The target is the T2SS substrate NttA domain-containing protein of Methylovulum psychrotolerans.

Target sequence: MKFRFFLGVIGLLLMQAAQANEVSGKQWKAMIITHFPPAFCEDDSYFRQCLKLSSNVCQKAALSATKTCLTTLKERIPTTFTSKEQATEVGTMLGKCVGLSLDLKFAHQKSADSQCADASNWEQ

Starting nanobody, numbered sequentially along the chain: QVQLQESGGGLVQPGGSLRLSCAASGSIDGFYFMGWYRQAPGKQREPVAISAEGMTPQYAEPVKGRFTISRDNAQNKVYLQMNSLKPEDTAVYYCWLLLVFAPRPSWGQGTQVTVSS

The predicted pose of the binder on its target:
Amino acid sequence: MKFRFFLGVIGLLLMQAAQANEVSGKQWKAMIITHFPPAFCEDDSYFRQCLKLSSNVCQKAALSATKTCLTTLKERIPTTFTSKEQATEVGTMLGKCVGLSLDLKFAHQKSADSQCADASNWEQ
Amino acid sequence: QVQLQESGGGLVQPGGSLRLSCAASGSIDGFYFMGWYRQAPGKQREPVAISAEGMTPQYAEPVKGRFTISRDNAQNKVYLQMNSLKPEDTAVYYCWLLLVFAPRPSWGQGTQVTVSS
């Protein structure tokens, strides 16, 4: 559910970037760092509701997870993006990494609510 | 469809080691994450280790420095080397796989790890 909102926001940003002939990896990373934390931390997102995070804590954690994922996946991020398909794949890869990284960090406090029970609810 | 086959669970004393294995088969197209979750009695399933080709692995804090995930990308396998095992590591360990464009992960049936004197 909240992952779908997140992918929609990323898709719009990547479509705009992919309209240019080339986007540098540095420009792309800056867009990711700017837009991922608010997207993951919308009030009704899985990460706010199921991991029981305030907006401020969520945004700080999502920023940290974004930077971690940019580092741990650095070999998968090209120095220049040359197609929409490439940007979409790498952006989706990064988004899933960030969500997994947040789960790694906060699973110990996850709500017992059935809608929070497993990763399938994350991907709705 | 992706099928996951786990092995390597068992009973071990505190301080001991175990190595879990997981092989993936079926329709595995494109980039994917693969790794391990665990579920202790009375608790929700939690992530343990996450990997992908070309990715530096990430670990849950309680297992850092003790657990190591490794990959055989040619055979679509992952391993979890678990050292310095503690009673709190007792859980069912699940292999999982998430294709970048799939809506949900695939799960193994789980393998029991019991750390007890």

All structures and outcomes below are computed predictions, plausible but untested by experiment.

## Mutant 1: positions 56 and 100

With Thr56 to Leu in CDR2 and Val100 to Lys in CDR3, predicted binding is weaker than in the starting design, the initial template. Lys100 forms a salt bridge with target Glu89 but gives up valine's packing on target Thr92. Leu56 loses the packing and backbone hydrogen bond to target Thr72, to which binder Gln58 also stops bonding. The new charge pair apparently fails to offset these losses, although neither mutation can be blamed alone.

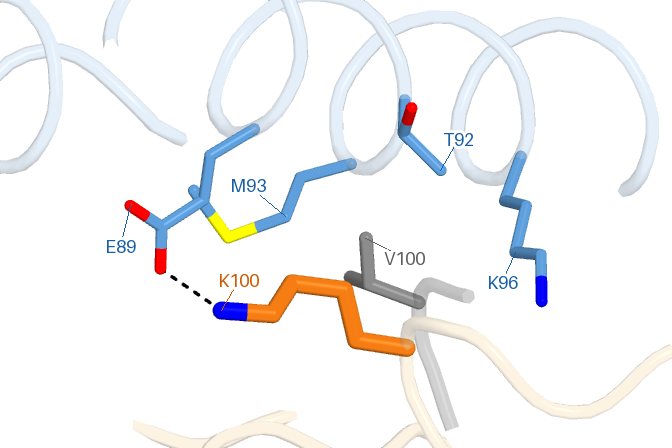
Val100 to Lys beside target Glu89, Thr92, Met93 and Lys96, with the old side chain gray, the new one orange and target residues blue. Here and below, any dashes link polar atoms that lie close in one sampled model; the text counts only contacts that most of the models share.

## Mutant 2: positions 54 and 104

The mutant carrying Gly54 to Pro in CDR2 and Arg104 to Leu in CDR3 is predicted to bind worse. Neither original residue has much contact, whereas Pro54 rests on target Glu75 and Leu104 on target Gln124. However, binder Phe33, Pro47 and Met55 lose their packing on target Met93, Asp103 and Leu73, respectively, which suggests that peripheral contacts are gained at the expense of more valuable ones.

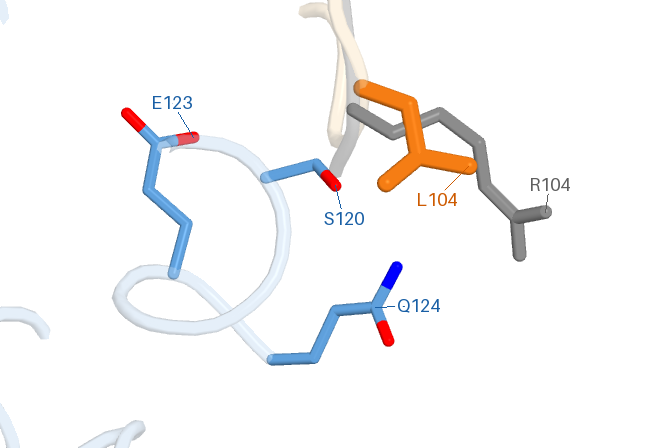
Arg104 to Leu, with target Ser120, Glu123 and Gln124.

## Mutant 3: position 101

Owing to Phe101 to Glu in CDR3, the modelled interaction is undermined. The phenyl ring lies against target Thr88, Glu89 and Thr92; its replacement loses this packing and brings a negative charge close to that of Glu89. Repulsion between the carboxylates is a likely cause.

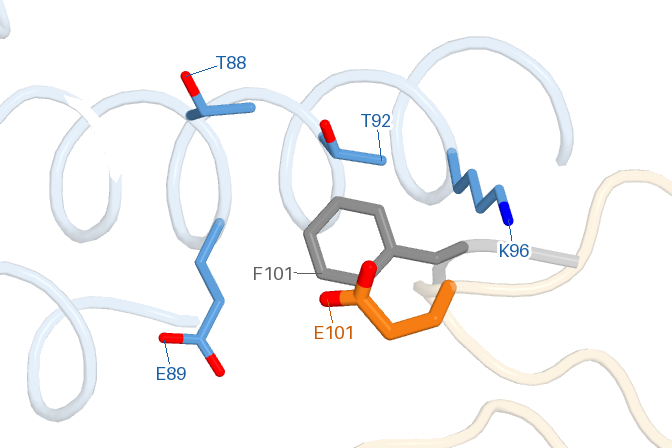
Phe101 to Glu, with target Thr88, Glu89, Thr92 and Lys96.

## Mutant 4: position 33

According to the model, Phe33 to Tyr in CDR1 probably enhances recognition of the target, and this mutant becomes the template. The ring still lies against target Lys96, Cys97 and Leu100, while packing on target Met93 gives way to a hydrogen bond with its backbone. Tyrosine thus seems to add a polar anchor while retaining the aromatic surface. Elsewhere, binder Phe31 reaches target Leu73 and binder Tyr37 bonds to target Asp103, although binder Thr56 and Gln58 lose their hydrogen bonds to target Thr72.

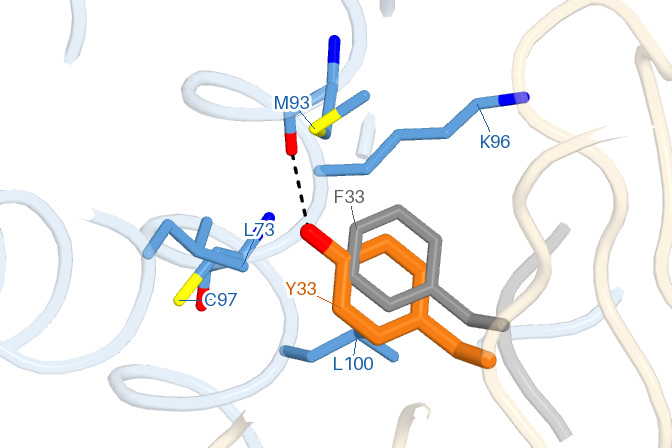
Phe33 to Tyr, with target Leu73, Met93, Lys96, Cys97 and Leu100.

## Mutant 5: position 105

The predicted effect of Pro105 to Asn in CDR3 is to weaken the interaction. Proline packs against target Ser120, which asparagine only grazes. Within the same loop, Leu99 loses its backbone hydrogen bond to target Lys96 and Phe101 its contact with target Thr88, so the rigid proline may help hold CDR3 in shape.

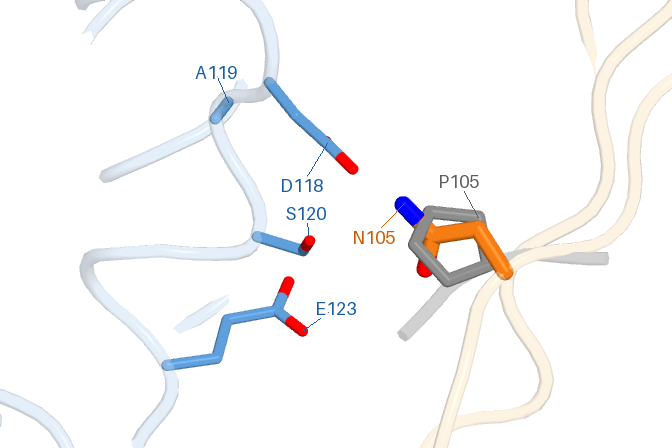
Pro105 to Asn, with target Asp118, Ala119, Ser120 and Glu123.

## Mutant 6: position 33

In the Tyr33 to Leu mutant, predicted binding is far weaker than in the template. The model finds no reliable placement for the nanobody, so new contacts cannot be assigned. Leucine is hydrophobic but lacks both the flat ring that covers target Lys96, Cys97 and Leu100 and the hydroxyl that reaches target Met93; hydrophobicity alone appears insufficient.

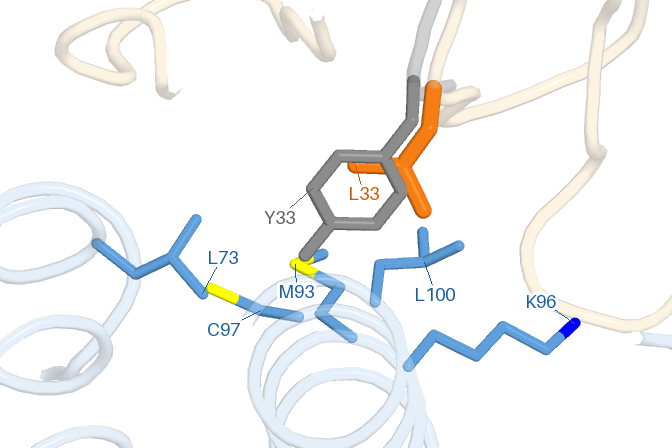
Tyr33 to Leu, with target Leu73, Met93, Lys96, Cys97 and Leu100.

## Mutant 7: position 33

The Tyr33 to Asn mutant is expected to bind far worse, and its position on the target is again uncertain. Asparagine can form hydrogen bonds, but it is probably too short to reach the backbone of target Met93 and offers little surface to replace the ring.

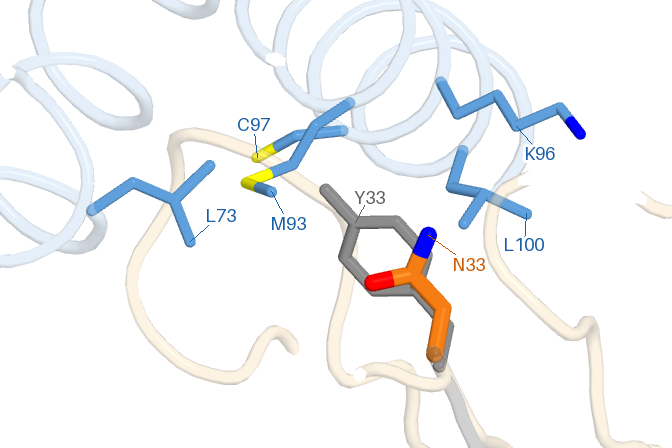
Tyr33 to Asn laid onto the template's pose, with target Leu73, Met93, Lys96, Cys97 and Leu100.

## Mutant 8: positions 58 and 59

As a result of Gln58 to Arg and Tyr59 to Leu in CDR2, the computed interaction is weakened. Arg58 retains a hydrogen bond to target Ser101 and adds packing on target Leu104, which binder residue 59 merely brushes in either form. Binder Tyr37 loses its bond to target Asp103, and binder Met55 its packing on target Leu73. The bulkier arginine may displace its neighbours, or Tyr59 may support the loop; the paired change cannot distinguish these possibilities.

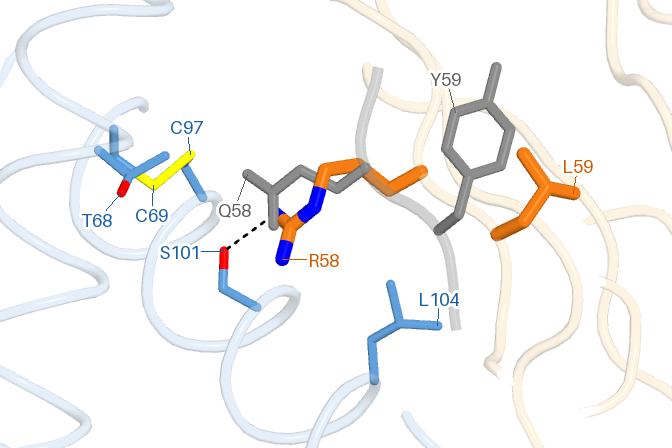
Gln58 to Arg and Tyr59 to Leu, with target Thr68, Cys69, Cys97, Ser101 and Leu104.

## Mutant 9: positions 96 and 102

In the model, Trp96 to Met and Ala102 to Gln in CDR3 probably improve recognition, and both join Tyr33 in the template. Met96 makes less contact with target Leu100 than tryptophan does, and Gln102 keeps alanine's backbone hydrogen bond to target Lys96. Binder Thr56 regains a backbone hydrogen bond to target Thr72, while binder Tyr37 and Pro105 lose their contacts with target Asp103 and Ser120. These contacts do not clearly explain the gain, which can be credited only to the pair.

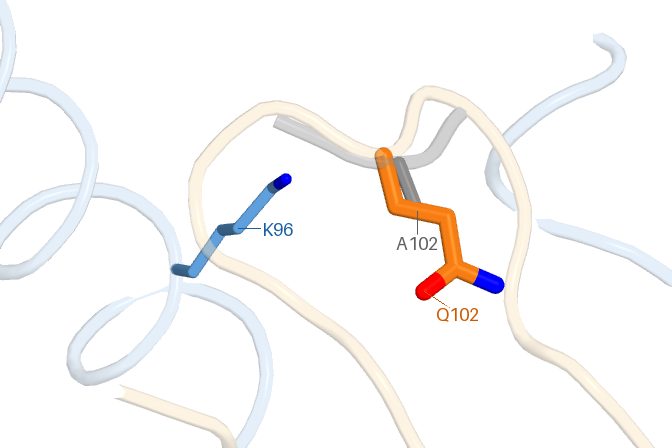
Ala102 to Gln, with target Lys96.

## Mutant 10: position 58

The expected consequence of Gln58 to Thr is a much weaker interaction. Glutamine hydrogen-bonds to target Ser101, whereas the shorter, branched threonine loses that bond and only skims target Leu104. The bond from binder Thr56 to target Thr72 also disappears. Side-chain reach at position 58 therefore seems important for securing CDR2.

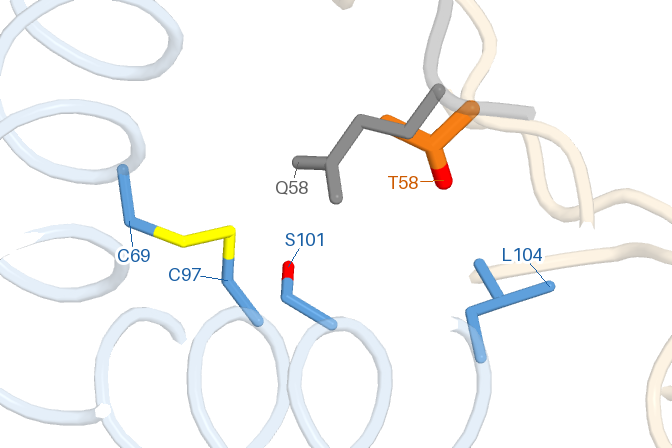
Gln58 to Thr, with target Cys69, Cys97, Ser101 and Leu104.

## Mutant 11: positions 31 and 58

With Phe31 to Trp in CDR1 and Gln58 to Glu, modelled binding is far weaker than in the template. Trp31 still packs against target Leu73, Arg76 and Met93, and Glu58 still bonds to target Ser101, though binder Thr56 loses its bond to target Thr72. So small a change in contacts hardly accounts for the drop. Crowding by the indole and the cost of partly burying a charge are both possible causes.

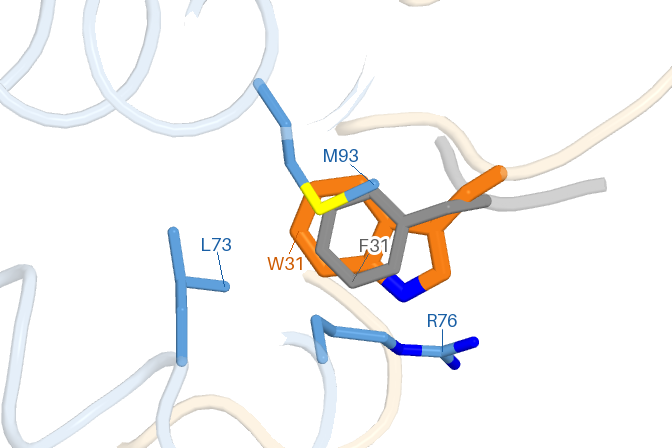
Phe31 to Trp, with target Leu73, Arg76 and Met93.

## Mutant 12: position 101

The Phe101 to Thr mutant is predicted to bind about as well as the template, which is retained. Packing on target Thr88 and Glu89 is lost, leaving only marginal contact with target Lys96. The ring apparently contributes little, which supports charge as the difficulty with glutamate in mutant 3.

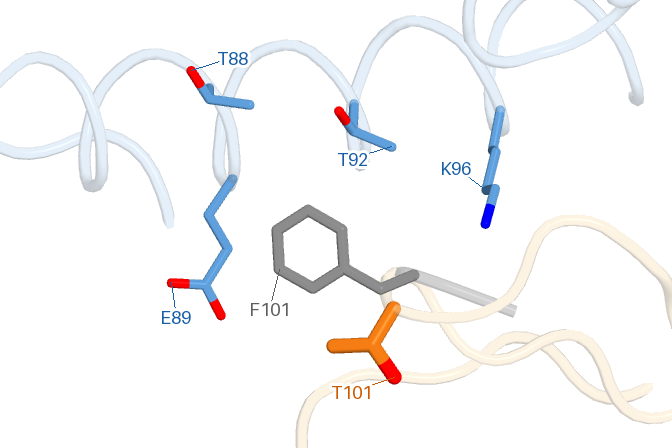
Phe101 to Thr, with target Thr88, Glu89, Thr92 and Lys96.

## Mutant 13: position 33

Because of Tyr33 to Asp, the predicted interaction is severely undermined, and no dependable binding geometry emerges. In the current template, tyrosine bonds to the backbones of target Met93 and Cys97 and packs against target Lys96, Cys97 and Leu100. Aspartate removes the ring and would presumably place a charge against a largely nonpolar patch.

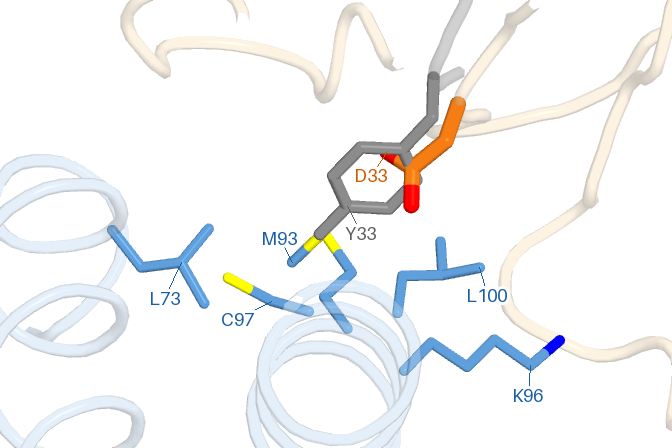
Tyr33 to Asp, with target Leu73, Met93, Lys96, Cys97 and Leu100.

## Mutant 14: positions 31 and 99

The model indicates that Phe31 to Trp with Leu99 to Ile in CDR3 probably impairs recognition greatly. The nanobody shifts, taking its residue 31 from target Leu73, Arg76 and Met93 to target Leu7, Gly95, Lys96 and Leu100. Ile99 loses the backbone hydrogen bond to target Lys96, perhaps because branching near the main chain alters the loop. Both mutants containing Trp31 fare very poorly, but neither isolates it.

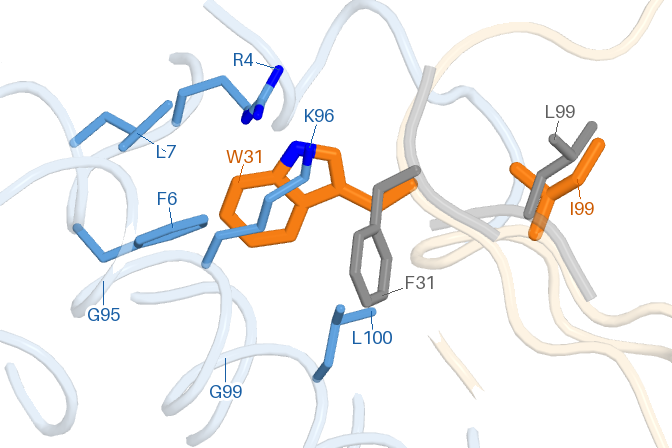
Phe31 to Trp and Leu99 to Ile, with the old binder laid onto the new pose beside target Arg4, Phe6, Leu7, Gly95, Lys96, Gly99 and Leu100.

## Mutant 15: positions 31 and 59

The computed effect of Phe31 to Ile with Tyr59 to Thr is to weaken the interaction. Ile31 keeps target Arg76 and Met93 but exchanges target Leu73 for Glu89, a poorer partner for a hydrocarbon side chain. Thr59, like tyrosine, scarcely meets target Leu104. Backbone hydrogen bonds from binder Thr56 to target Thr72 and from binder Leu99 to target Lys96 are lost, and either mutation could be responsible.

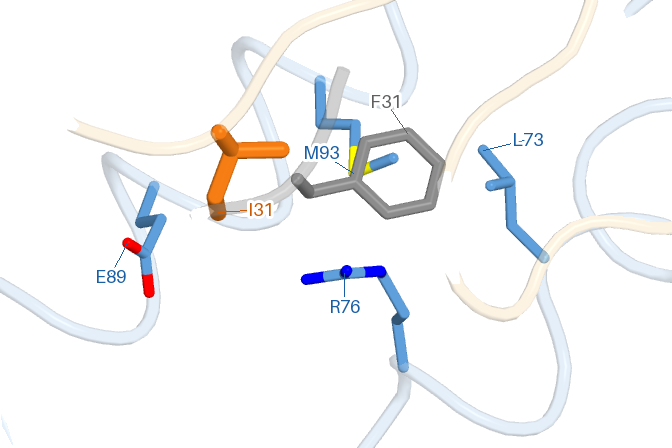
Phe31 to Ile, with target Leu73, Arg76, Glu89 and Met93.

## Mutant 16: position 101

In the Phe101 to Val mutant, predicted binding is about as strong as in the template, which stays unchanged. Like threonine, valine gives up target Thr88 and Glu89 and only brushes target Lys96. A small uncharged residue thus seems tolerated, whether polar or not.

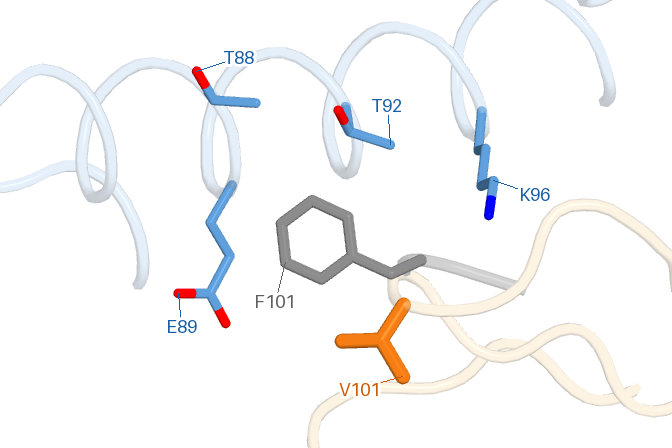
Phe101 to Val, with target Thr88, Glu89, Thr92 and Lys96.

## Mutant 17: position 100

The Val100 to Phe mutant is expected to bind worse. Phe100 preserves valine's packing on target Glu89, Thr92 and Met93 and its backbone hydrogen bond to target Lys96. However, binder Phe101 loses contact with target Glu89, and binder Thr56 its bond to target Thr72. The larger side chain may disturb the fit without gaining a partner.

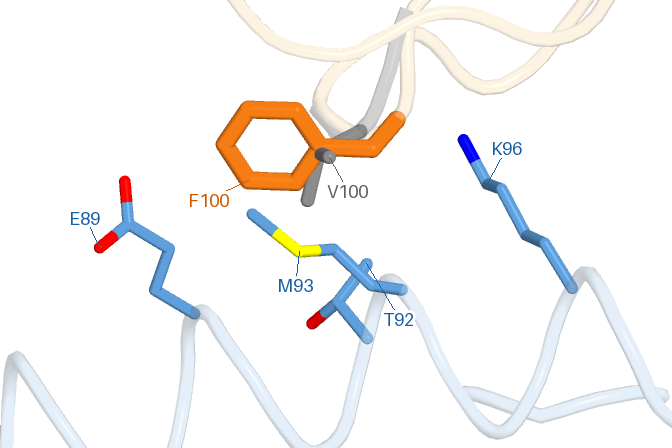
Val100 to Phe, with target Glu89, Thr92, Met93 and Lys96.

## The resulting design and the target's preferences

The best design is mutant 9, which carries Phe33 to Tyr, Trp96 to Met and Ala102 to Gln and is predicted to bind far better than the starting nanobody, with a confidently modelled interface.

Final sequence: QVQLQESGGGLVQPGGSLRLSCAASGSIDGFYYMGWYRQAPGKQREPVAISAEGMTPQYAEPVKGRFTISRDNAQNKVYLQMNSLKPEDTAVYYCMLLLVFQPRPSWGQGTQVTVSS

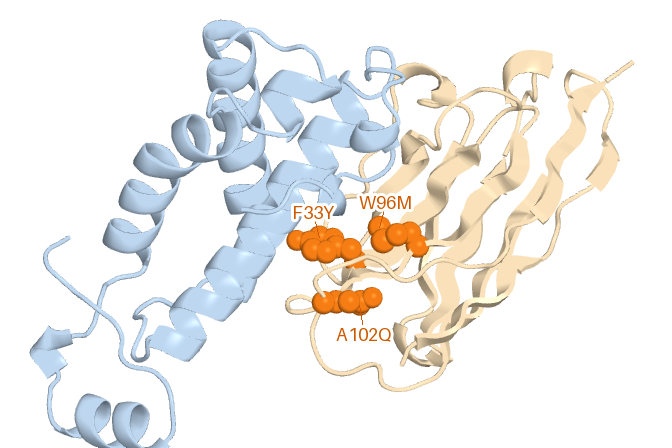
The final complex, with the target pale blue, the binder pale orange and the side chains that differ from the start as orange spheres.

The predictions favor, above all, tyrosine at binder position 33, with its ring against target Lys96, Cys97 and Leu100 and its hydroxyl bonded to the helix backbone. Phenylalanine serves less well, and leucine, asparagine and aspartate are strongly disfavored. At binder position 58 they favor glutamine, which is neutral and long enough to reach target Ser101; threonine is costly, and charged replacements fare poorly in the pairs tested. Binder Phe31, against target Leu73, Arg76 and Met93, also appears worth keeping, although it is never varied alone.

In CDR3, the predictions favor a loop that presents the backbone of residues 99, 100 and 102 to target Lys96, with a compact valine at 100, proline at 105, and Met96 together with Gln102. Binder position 101 accepts phenylalanine, threonine or valine, but a negative charge there, next to target Glu89, is best avoided. Throughout, the modelled interface gains little from new peripheral contacts when established ones are lost in exchange.